Client: What are we starting from, and how does it sit?

Consultant: The target is phosphopantetheine adenylyltransferase: MKTVITYGTFDMFHIGHLKLLERAKELGDRLIVAVSSDELNKVKGKKVIIPYDQRAKIVESIKFVDMVIPEDNWEQKIKDVKDNNVDIFVMGDDWEGKFDFLKEHCEVVYLSRTKNVSTTQFKNSAESIIKLLEQMVKELE

The binder is a nanobody, numbered sequentially rather than by an antibody scheme: DVQLQESGGGLVQAGGSLRLSCAASGSISKFPIIGWWRQAPGKEREFVARIEGDDDIELADSVKGRFTISIDSAENTLALQMNRLKPEDTAVYYCFAEGPRSYWGQGTQVTVSS

Predicted structure:
Amino acid sequence: MKTVITYGTFDMFHIGHLKLLERAKELGDRLIVAVSSDELNKVKGKKVIIPYDQRAKIVESIKFVDMVIPEDNWEQKIKDVKDNNVDIFVMGDDWEGKFDFLKEHCEVVYLSRTKNVSTTQFKNSAESIIKLLEQMVKELE
Amino acid sequence: DVQLQESGGGLVQAGGSLRLSCAASGSISKFPIIGWWRQAPGKEREFVARIEGDDDIELADSVKGRFTISIDSAENTLALQMNRLKPEDTAVYYCFAEGPRSYWGQGTQVTVSS
Repeated sequence: MKTVITYGTFDMFHIGHLKLLERAKELGDRLIVAVSSDELNKVKGKKVIIPYDQRAKIVESIKFVDMVIPEDNWEQKIKDVKDNNVDIFVMGDDWEGKFDFLKEHCEVVYLSRTKNVSTTQFKNSAESIIKLLEQMVKELE
Repeated sequence: DVQLQESGGGLVQAGGSLRLSCAASGSISKFPIIGWWRQAPGKEREFVARIEGDDDIELADSVKGRFTISIDSAENTLALQMNRLKPEDTAVYYCFAEGPRSYWGQGTQVTVSS
């Protein structure tokens, strides 16, 4: 049995997330997904729209995902790999080379990402639309 | 083991500018996360700015529009350009990096006088 792990925030879950999880599952027999906690994201200064409980529940419901664990601190990756007998650590290729320190413990794979979809792009577009609508309302007054 | 060293702190009048630098003993571009935190007297250390992955930059709301974070690959340094400084920016500024573990610099004092 080959165990695969991947890490992410999975805020505002979209097709790019789903395709990554599918491709990660295809590398092995069991896929573990670590979802960043609200506490970790606060410490990292990362703005997250959907609370951890909801993000984790959505990811857990994906048919490619066999288990969800919380990511409570950045340093847990080596421990998670050892504790879960992980064979393959997977991230998107925007992280290329940055997790190579894990190669002493398991295989490290970087997958090409689905272009034209990201949570950051969606949030930025929503902010732009809101600003445009606010200006239009002001002009009608 | 990784060593981080800050420089560029000092005393500046309100409205002024400072540029902080952080040098690393290893390749700074290999870290998944690199950035800046600060700690004012009597307060908890707070997030200022970070670069995540290759190009995901985030800044704290209190510094957006005033501070810029960047990597100088040729110098192997992380920089924080601080403009329009306010007295509430007075703090010790820490460089940090995340890899196999968390790494922190010793900190550099920034003091903004009114």

Every structure and effect here is computed, with no experiment behind it. The binder's CDR1 lies against target W74, W95, K98 and F99. CDR2 and the framework meet the lysine-rich stretch from target V43 to K47, while CDR3 reaches target W74, E75 and F101. Mutations always refer to the binder.

Client: The first mutant has F31I, D54N and E98M. F31 grazes target K98, D54 forms a salt bridge with that lysine, and E98 rests on target W74. Does it bind better?

Consultant: Yes, predicted binding rises sharply, and this becomes the baseline. N54 trades the salt bridge for hydrogen bonds to the backbone of target D94 and E96. M98 touches target K44 as well as W74, while I31 stays peripheral. Neutral residues probably suit this acidic loop and aromatic ring better, though no mutation is tested alone.

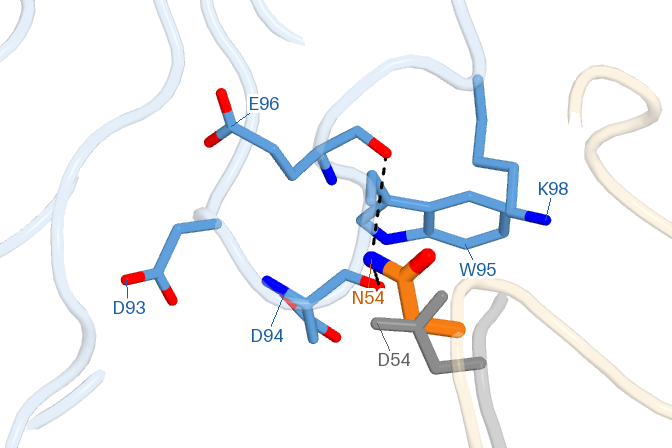
D54N near target D94, E96 and K98, with the old side chain gray, the new one orange and target residues blue. Each close-up shows one of several predicted models, with close polar atoms joined by dashes; the discussion ignores those that don't recur across predictions.

Client: Next come I31V, N54R and D56N. I31 brushes target K98, N54 bonds to target D94 and E96, and D56 skims target T120. Do they favour binding or disfavour it?

Consultant: Neither, the predictions suggest, so the baseline stands. R54 keeps the backbone bond to D94 and exchanges the others for one to target D93's backbone, perhaps an even trade. V31 remains marginal, and N56 has no lasting contact.

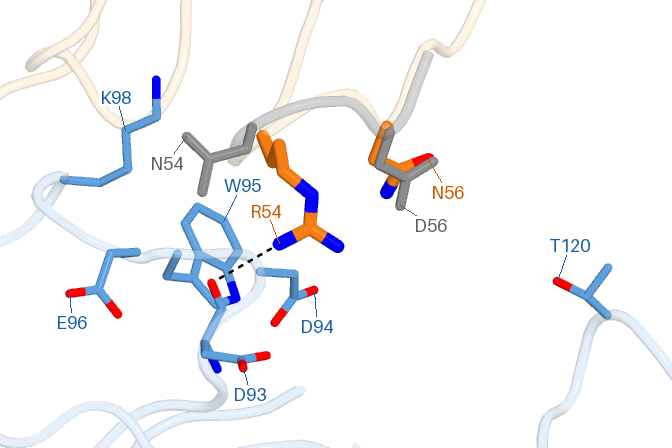
N54R and D56N near target D93, D94, E96 and T120.

Client: S29 bonds through its backbone to target K98, and I33 touches target K44, W74 and W95. How would you describe the impact of S29N with I33W?

Consultant: Negligible in the model, so neither is kept. N29 preserves a bond that needs no particular side chain. W33 leaves both target tryptophans but stays against K44 and bonds to its backbone, which may compensate.

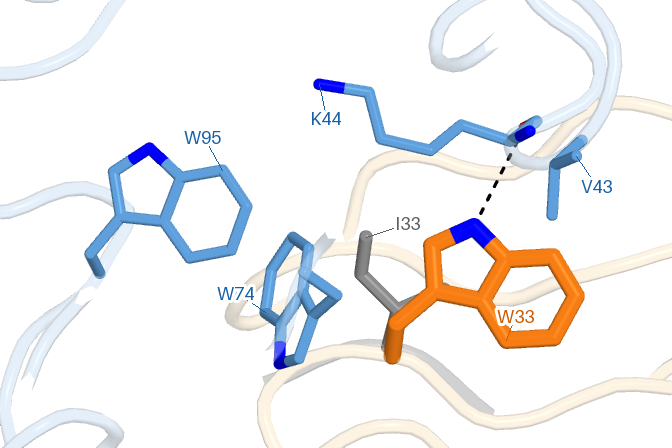
I33W near target K44, W74 and W95.

Client: Do I31L and P32L make a better or a worse binder? I31 is at the edge, while P32 nestles among target W74, W95, K98 and F99.

Consultant: A much worse one, by prediction. L32 touches the same four residues, and L31 adds a backbone bond to K98. However, binder I33 loses W95 and binder G99 loses its bond to W74. Proline's compact, rigid ring may position its neighbours in a way leucine cannot.

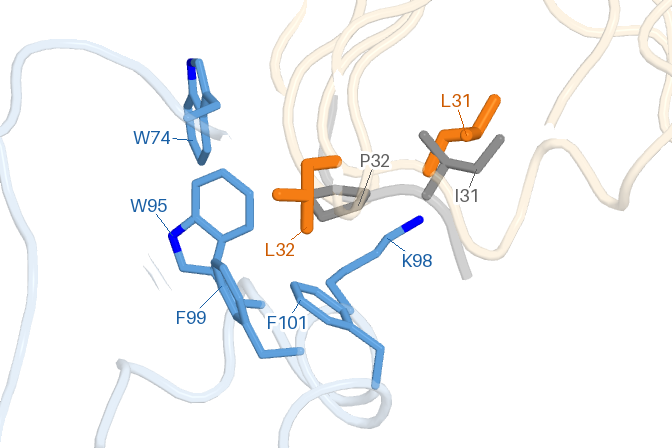
P32L and I31L near target W74, W95, K98 and F99.

Client: P32A with I33P moves the proline along by one, replacing both residues that lie against target W74 and W95. Does binding improve?

Consultant: No, it is predicted to fall steeply. A32 loses target W74 and F99, and P33 retains only W74. The aromatic patch is less well covered, so the proline's exact position probably matters.

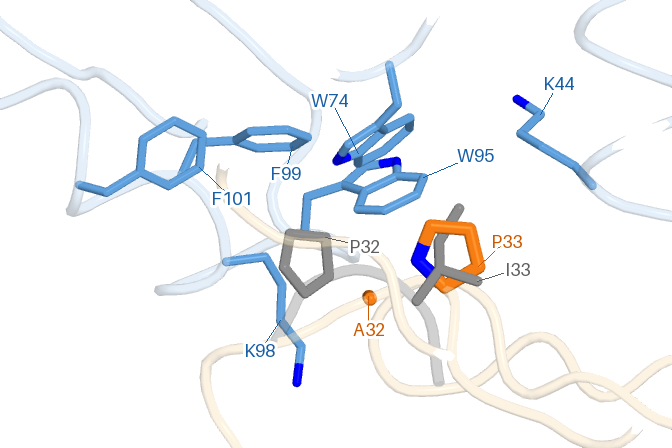
P32A and I33P near target K44, W74, W95 and F99.

Client: Consider I33V, G99D and S102F. I33 spans target K44, W74 and W95, G99's backbone bonds to W74, and S102 bonds to target E75. Favourable or unfavourable?

Consultant: Neither, it seems from the model, and the baseline stays. The pose shifts: V33 keeps only W95, D99 pairs with target K98, and F102 lies against target V43 and W74. These gains may offset binder P32 slipping away from target W74 and F99.

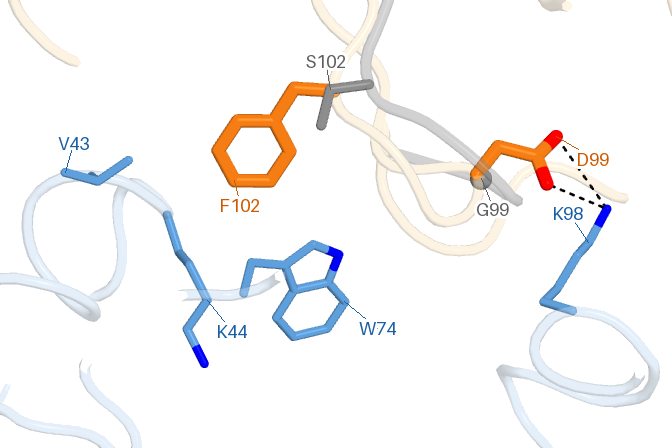
S102F and G99D near target V43, W74 and K98, with the old binder laid onto the new pose.

Client: G53 only skirts target D94, W95 and K98, and S102 bonds to target E75 through backbone and side chain. What is the impact of G53R with S102G?

Consultant: Strongly negative, as modelled. R53 gains a salt bridge to D94 and contact with W95, but binder I33 loses W95 and binder E52 loses its bridge to target K46. G102 keeps only the backbone bond. A side chain at 53 may crowd the interface.

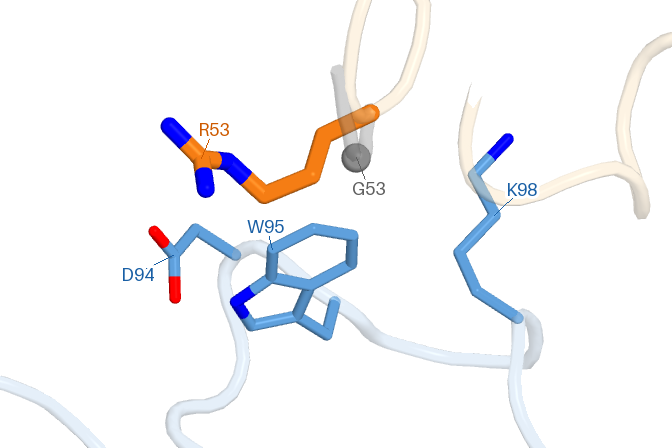
G53R near target D94, W95 and K98.

Client: R50 bonds to the backbone of target K44 and G45, and N54 to that of target D94 and E96. Is the mutant with R50Y and N54L better or worse?

Consultant: Worse, in the prediction. Y50 bonds to K44 but not G45, and L54 keeps only its backbone bond and contact with D94. Leucine cannot hydrogen-bond through its side chain, so both exposed stretches of target backbone are probably less well satisfied.

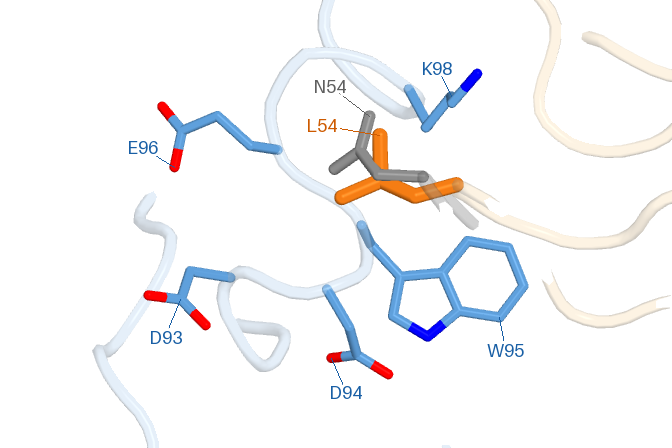
N54L near target D94 and E96.

Client: G99's backbone bonds to target W74, and P100 leans on target F101. Do G99Y and P100V improve binding?

Consultant: Yes, predicted binding goes up, and both join the baseline. Y99 preserves the W74 bond and adds contact with F101, which V100 also touches. Fuller coverage of that hydrophobic ring is the likely benefit, though the two mutations cannot be separated.

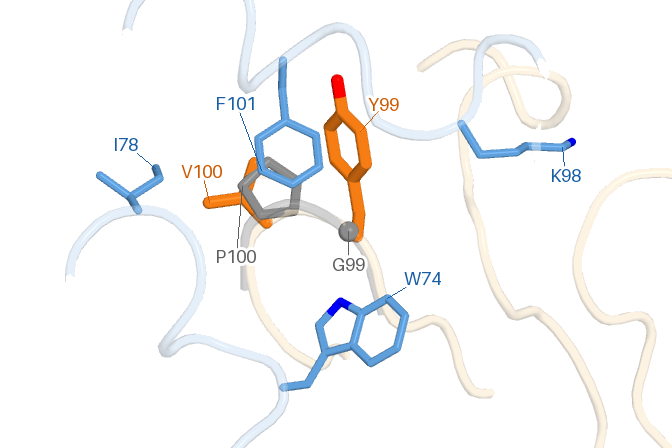
P100V and G99Y near target W74, I78 and F101.

Client: Do I33G and R50Y favour binding or disfavour it? I33 contacts target K44, W74 and W95, and R50 holds the stretch from target K44 to K46.

Consultant: The model disfavours them heavily. G33 has no stable contact, and Y50 rests on K44 without either hydrogen bond. Removing isoleucine probably leaves a gap beside the tryptophans, on top of the lost polar anchor.

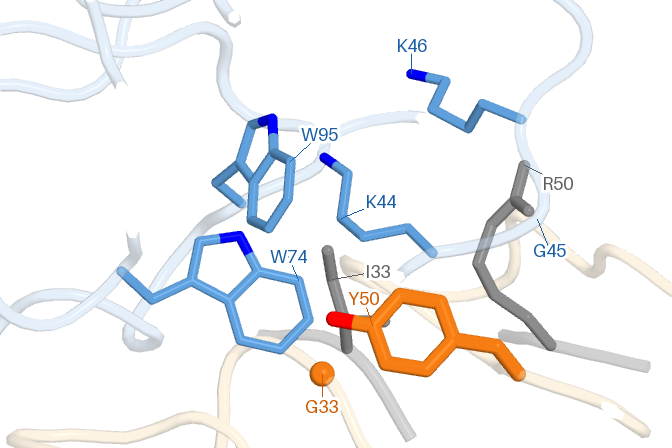
R50Y and I33G near target K44, G45, W74 and W95.

Client: What is the effect of I31A, P32Q and V100I? I31 grazes target K98, P32 sits in the aromatic patch, and V100 touches target F101.

Consultant: Very negative, computationally. A31 gains a backbone bond to K98 and I100 keeps F101, but of proline's four partners Q32 retains only target F99. A flexible, polar glutamine seems poorly suited to that patch.

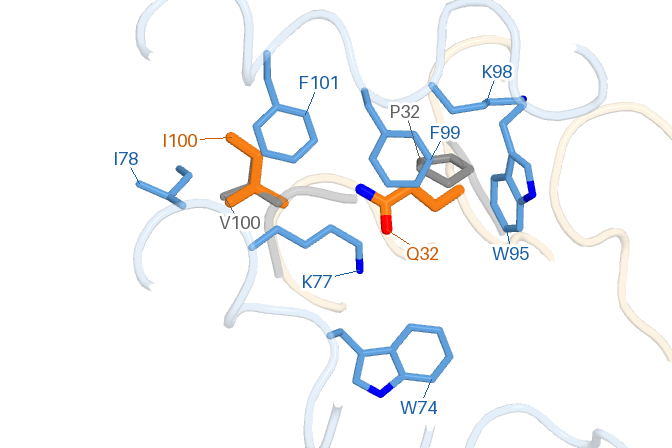
P32Q and V100I near target W74, W95, F99 and F101.

Client: G53 is just within reach of target D94, W95 and K98, and S102 now bonds to target E75 through its backbone alone. Do G53D and S102T give a better or a worse binder?

Consultant: A far worse one is predicted. T102 adds a hydrogen bond to E75, but D53 presses on D94 and W95, bringing two negative charges together. Binder N54 loses its backbone bond to D94. Since mutants with either charge at 53 suffer, lack of room may matter as well as repulsion.

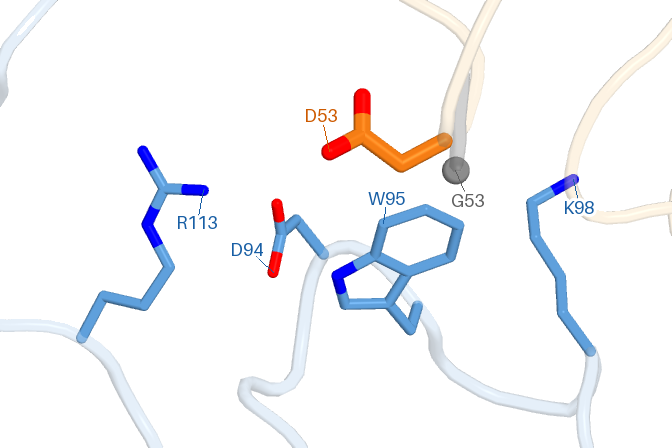
G53D near target D94, W95 and K98.

Client: K30 skims target G97 and K98, M98 touches target K44 and W74, and R101 rests on target E75. Do K30D, M98I and R101K strengthen binding?

Consultant: No, computed binding drops a long way. D30 stays peripheral and K101 keeps E75, while I98 loses K44. Binder I33 also loses K44, and binder P32 loses target F99. Branched isoleucine may fit less well than the longer, pliable methionine, though the other mutations could contribute.

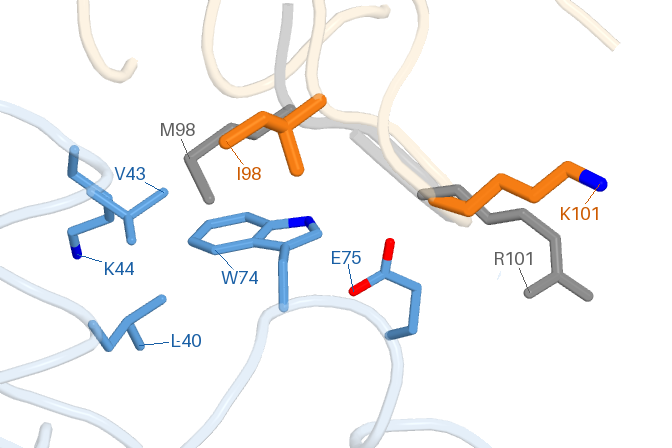
M98I and R101K near target K44, W74 and E75.

Client: Take S29D, K30S and M98A. S29's backbone bonds to target K98, K30 is marginal, and M98 spans target K44 and W74. Does this favour binding?

Consultant: It disfavours it, according to the model. Contacts at 29 and 30 are unchanged, but A98 reaches only W74. Binder I33 loses K44 and binder W37 loses target V43. Again, length at 98 appears useful.

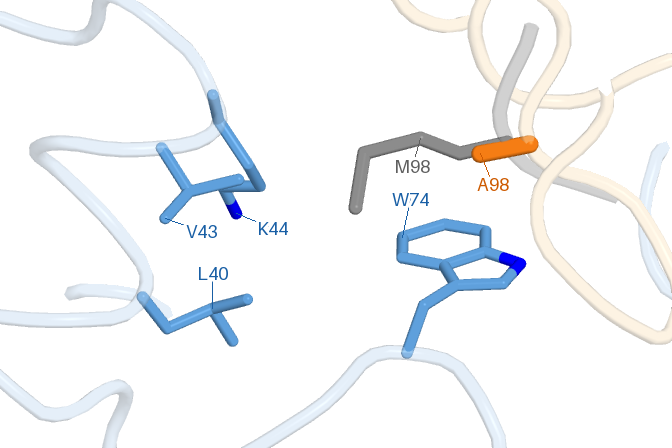
M98A near target V43, K44 and W74.

Client: How would you describe K30R with S102D? K30 brushes target G97 and K98, and S102 has its backbone bond to target E75.

Consultant: The predicted impact is negligible, so the baseline holds. R30 stays at the edge, and D102 gives up the bond, only grazing target V43, W74 and E75. That bond seems dispensable.

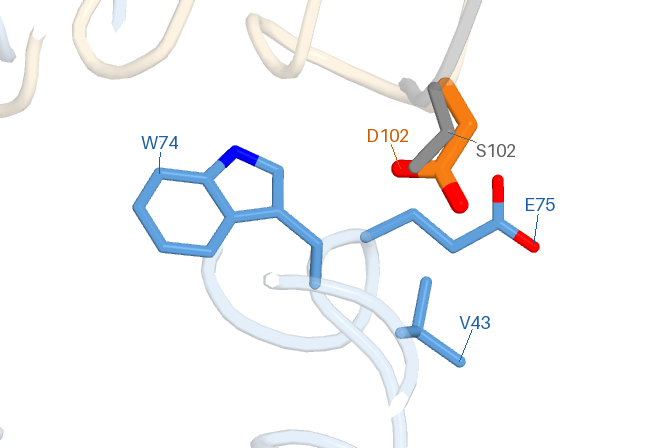
S102D near target V43, W74 and E75.

Client: Binder F96 hardly reaches target V43, and S102's backbone bonds to target E75. Do F96W and S102T make a better or a worse binder?

Consultant: A better one, by prediction, and both enter the baseline. The larger W96 lies against target K44, whose long hydrocarbon stem suits an aromatic face. T102 adds a side-chain bond to E75. Either could help, although S102T does not rescue the mutant with G53D.

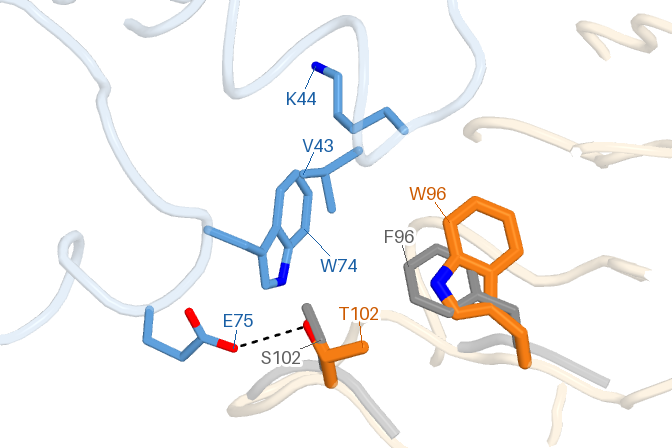
S102T and F96W near target V43, K44 and E75.

Client: R50 bonds to target K44 and G45, Y99 contacts target W74 and F101, and R101 touches target E75. Is binding better with R50Y, Y99E and R101S?

Consultant: No, it is predicted to be much worse. Y50 bonds only to K44 and lies against it, while binder I33, W96 and M98 all lose that lysine. E99 keeps both contacts but puts a charge beside a hydrophobic ring, and S101 nearly loses E75. Tyrosine at 50 may disturb the fit around K44, though it is never tested alone.

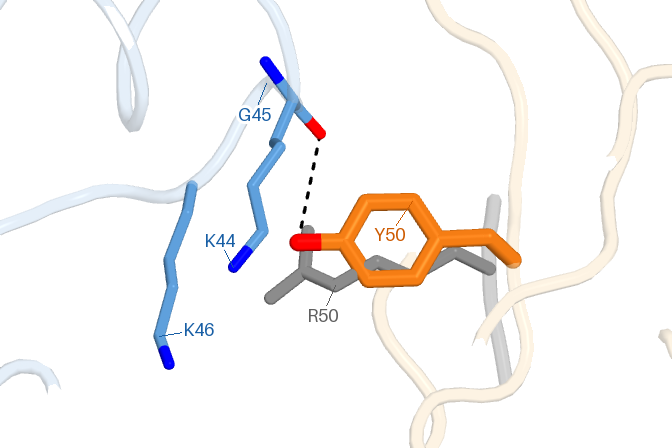
R50Y near target K44, G45 and K46.

Client: P32 sits against target W74, W95, K98 and F99, and D56 skims target T120. Do P32H and D56N favour binding or disfavour it?

Consultant: They strongly disfavour it in the model. H32 bonds to W74 and the backbone of K98 and reaches target F101, but leaves W95. Binder I33 also loses W95, and binder V100 loses F101. N56 makes no lasting contact and appears earlier in a neutral mutant, so replacing proline is the likelier cause.

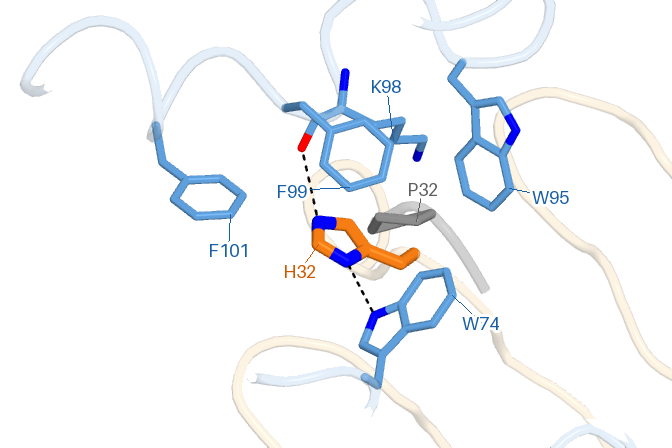
P32H near target W74, W95, K98, F99 and F101.

Client: Which design comes out best overall?

Consultant: The one carrying F31I, D54N, F96W, E98M, G99Y, P100V and S102T: DVQLQESGGGLVQAGGSLRLSCAASGSISKIPIIGWWRQAPGKEREFVARIEGNDDIELADSVKGRFTISIDSAENTLALQMNRLKPEDTAVYYCWAMYVRTYWGQGTQVTVSS

It is predicted to bind far better than the start, with a confidently modelled interface.

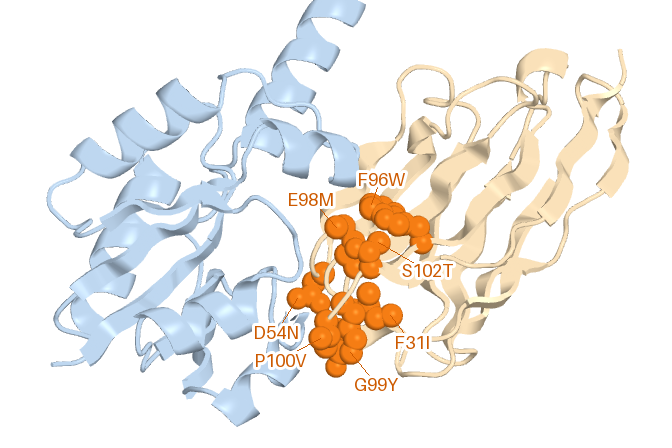
The whole final complex, with the target pale blue, the binder pale orange and side chains that differ from the start as orange spheres.

Client: So what does this target want from a binder?

Consultant: The predictions favour close hydrophobic coverage of target W74, W95, F99 and F101, and of the stem of K44. On the binder, that means proline at 32, a hydrophobic residue such as isoleucine at 33, tryptophan at 96, methionine at 98, and tyrosine and valine at 99 and 100. Around that core, they favour hydrogen bonds to the target's backbone from arginine at 50 and asparagine at 54, with arginine apparently tolerated there too. Positions 29, 30 and 102 look more forgiving.

They argue against replacing P32, putting a charged side chain at 53, using tyrosine at 50, shortening M98, or placing glycine or proline at 33, although these mutations all come with others. A new salt bridge or hydrogen bond is not expected to help if it dislodges the neighbouring contacts.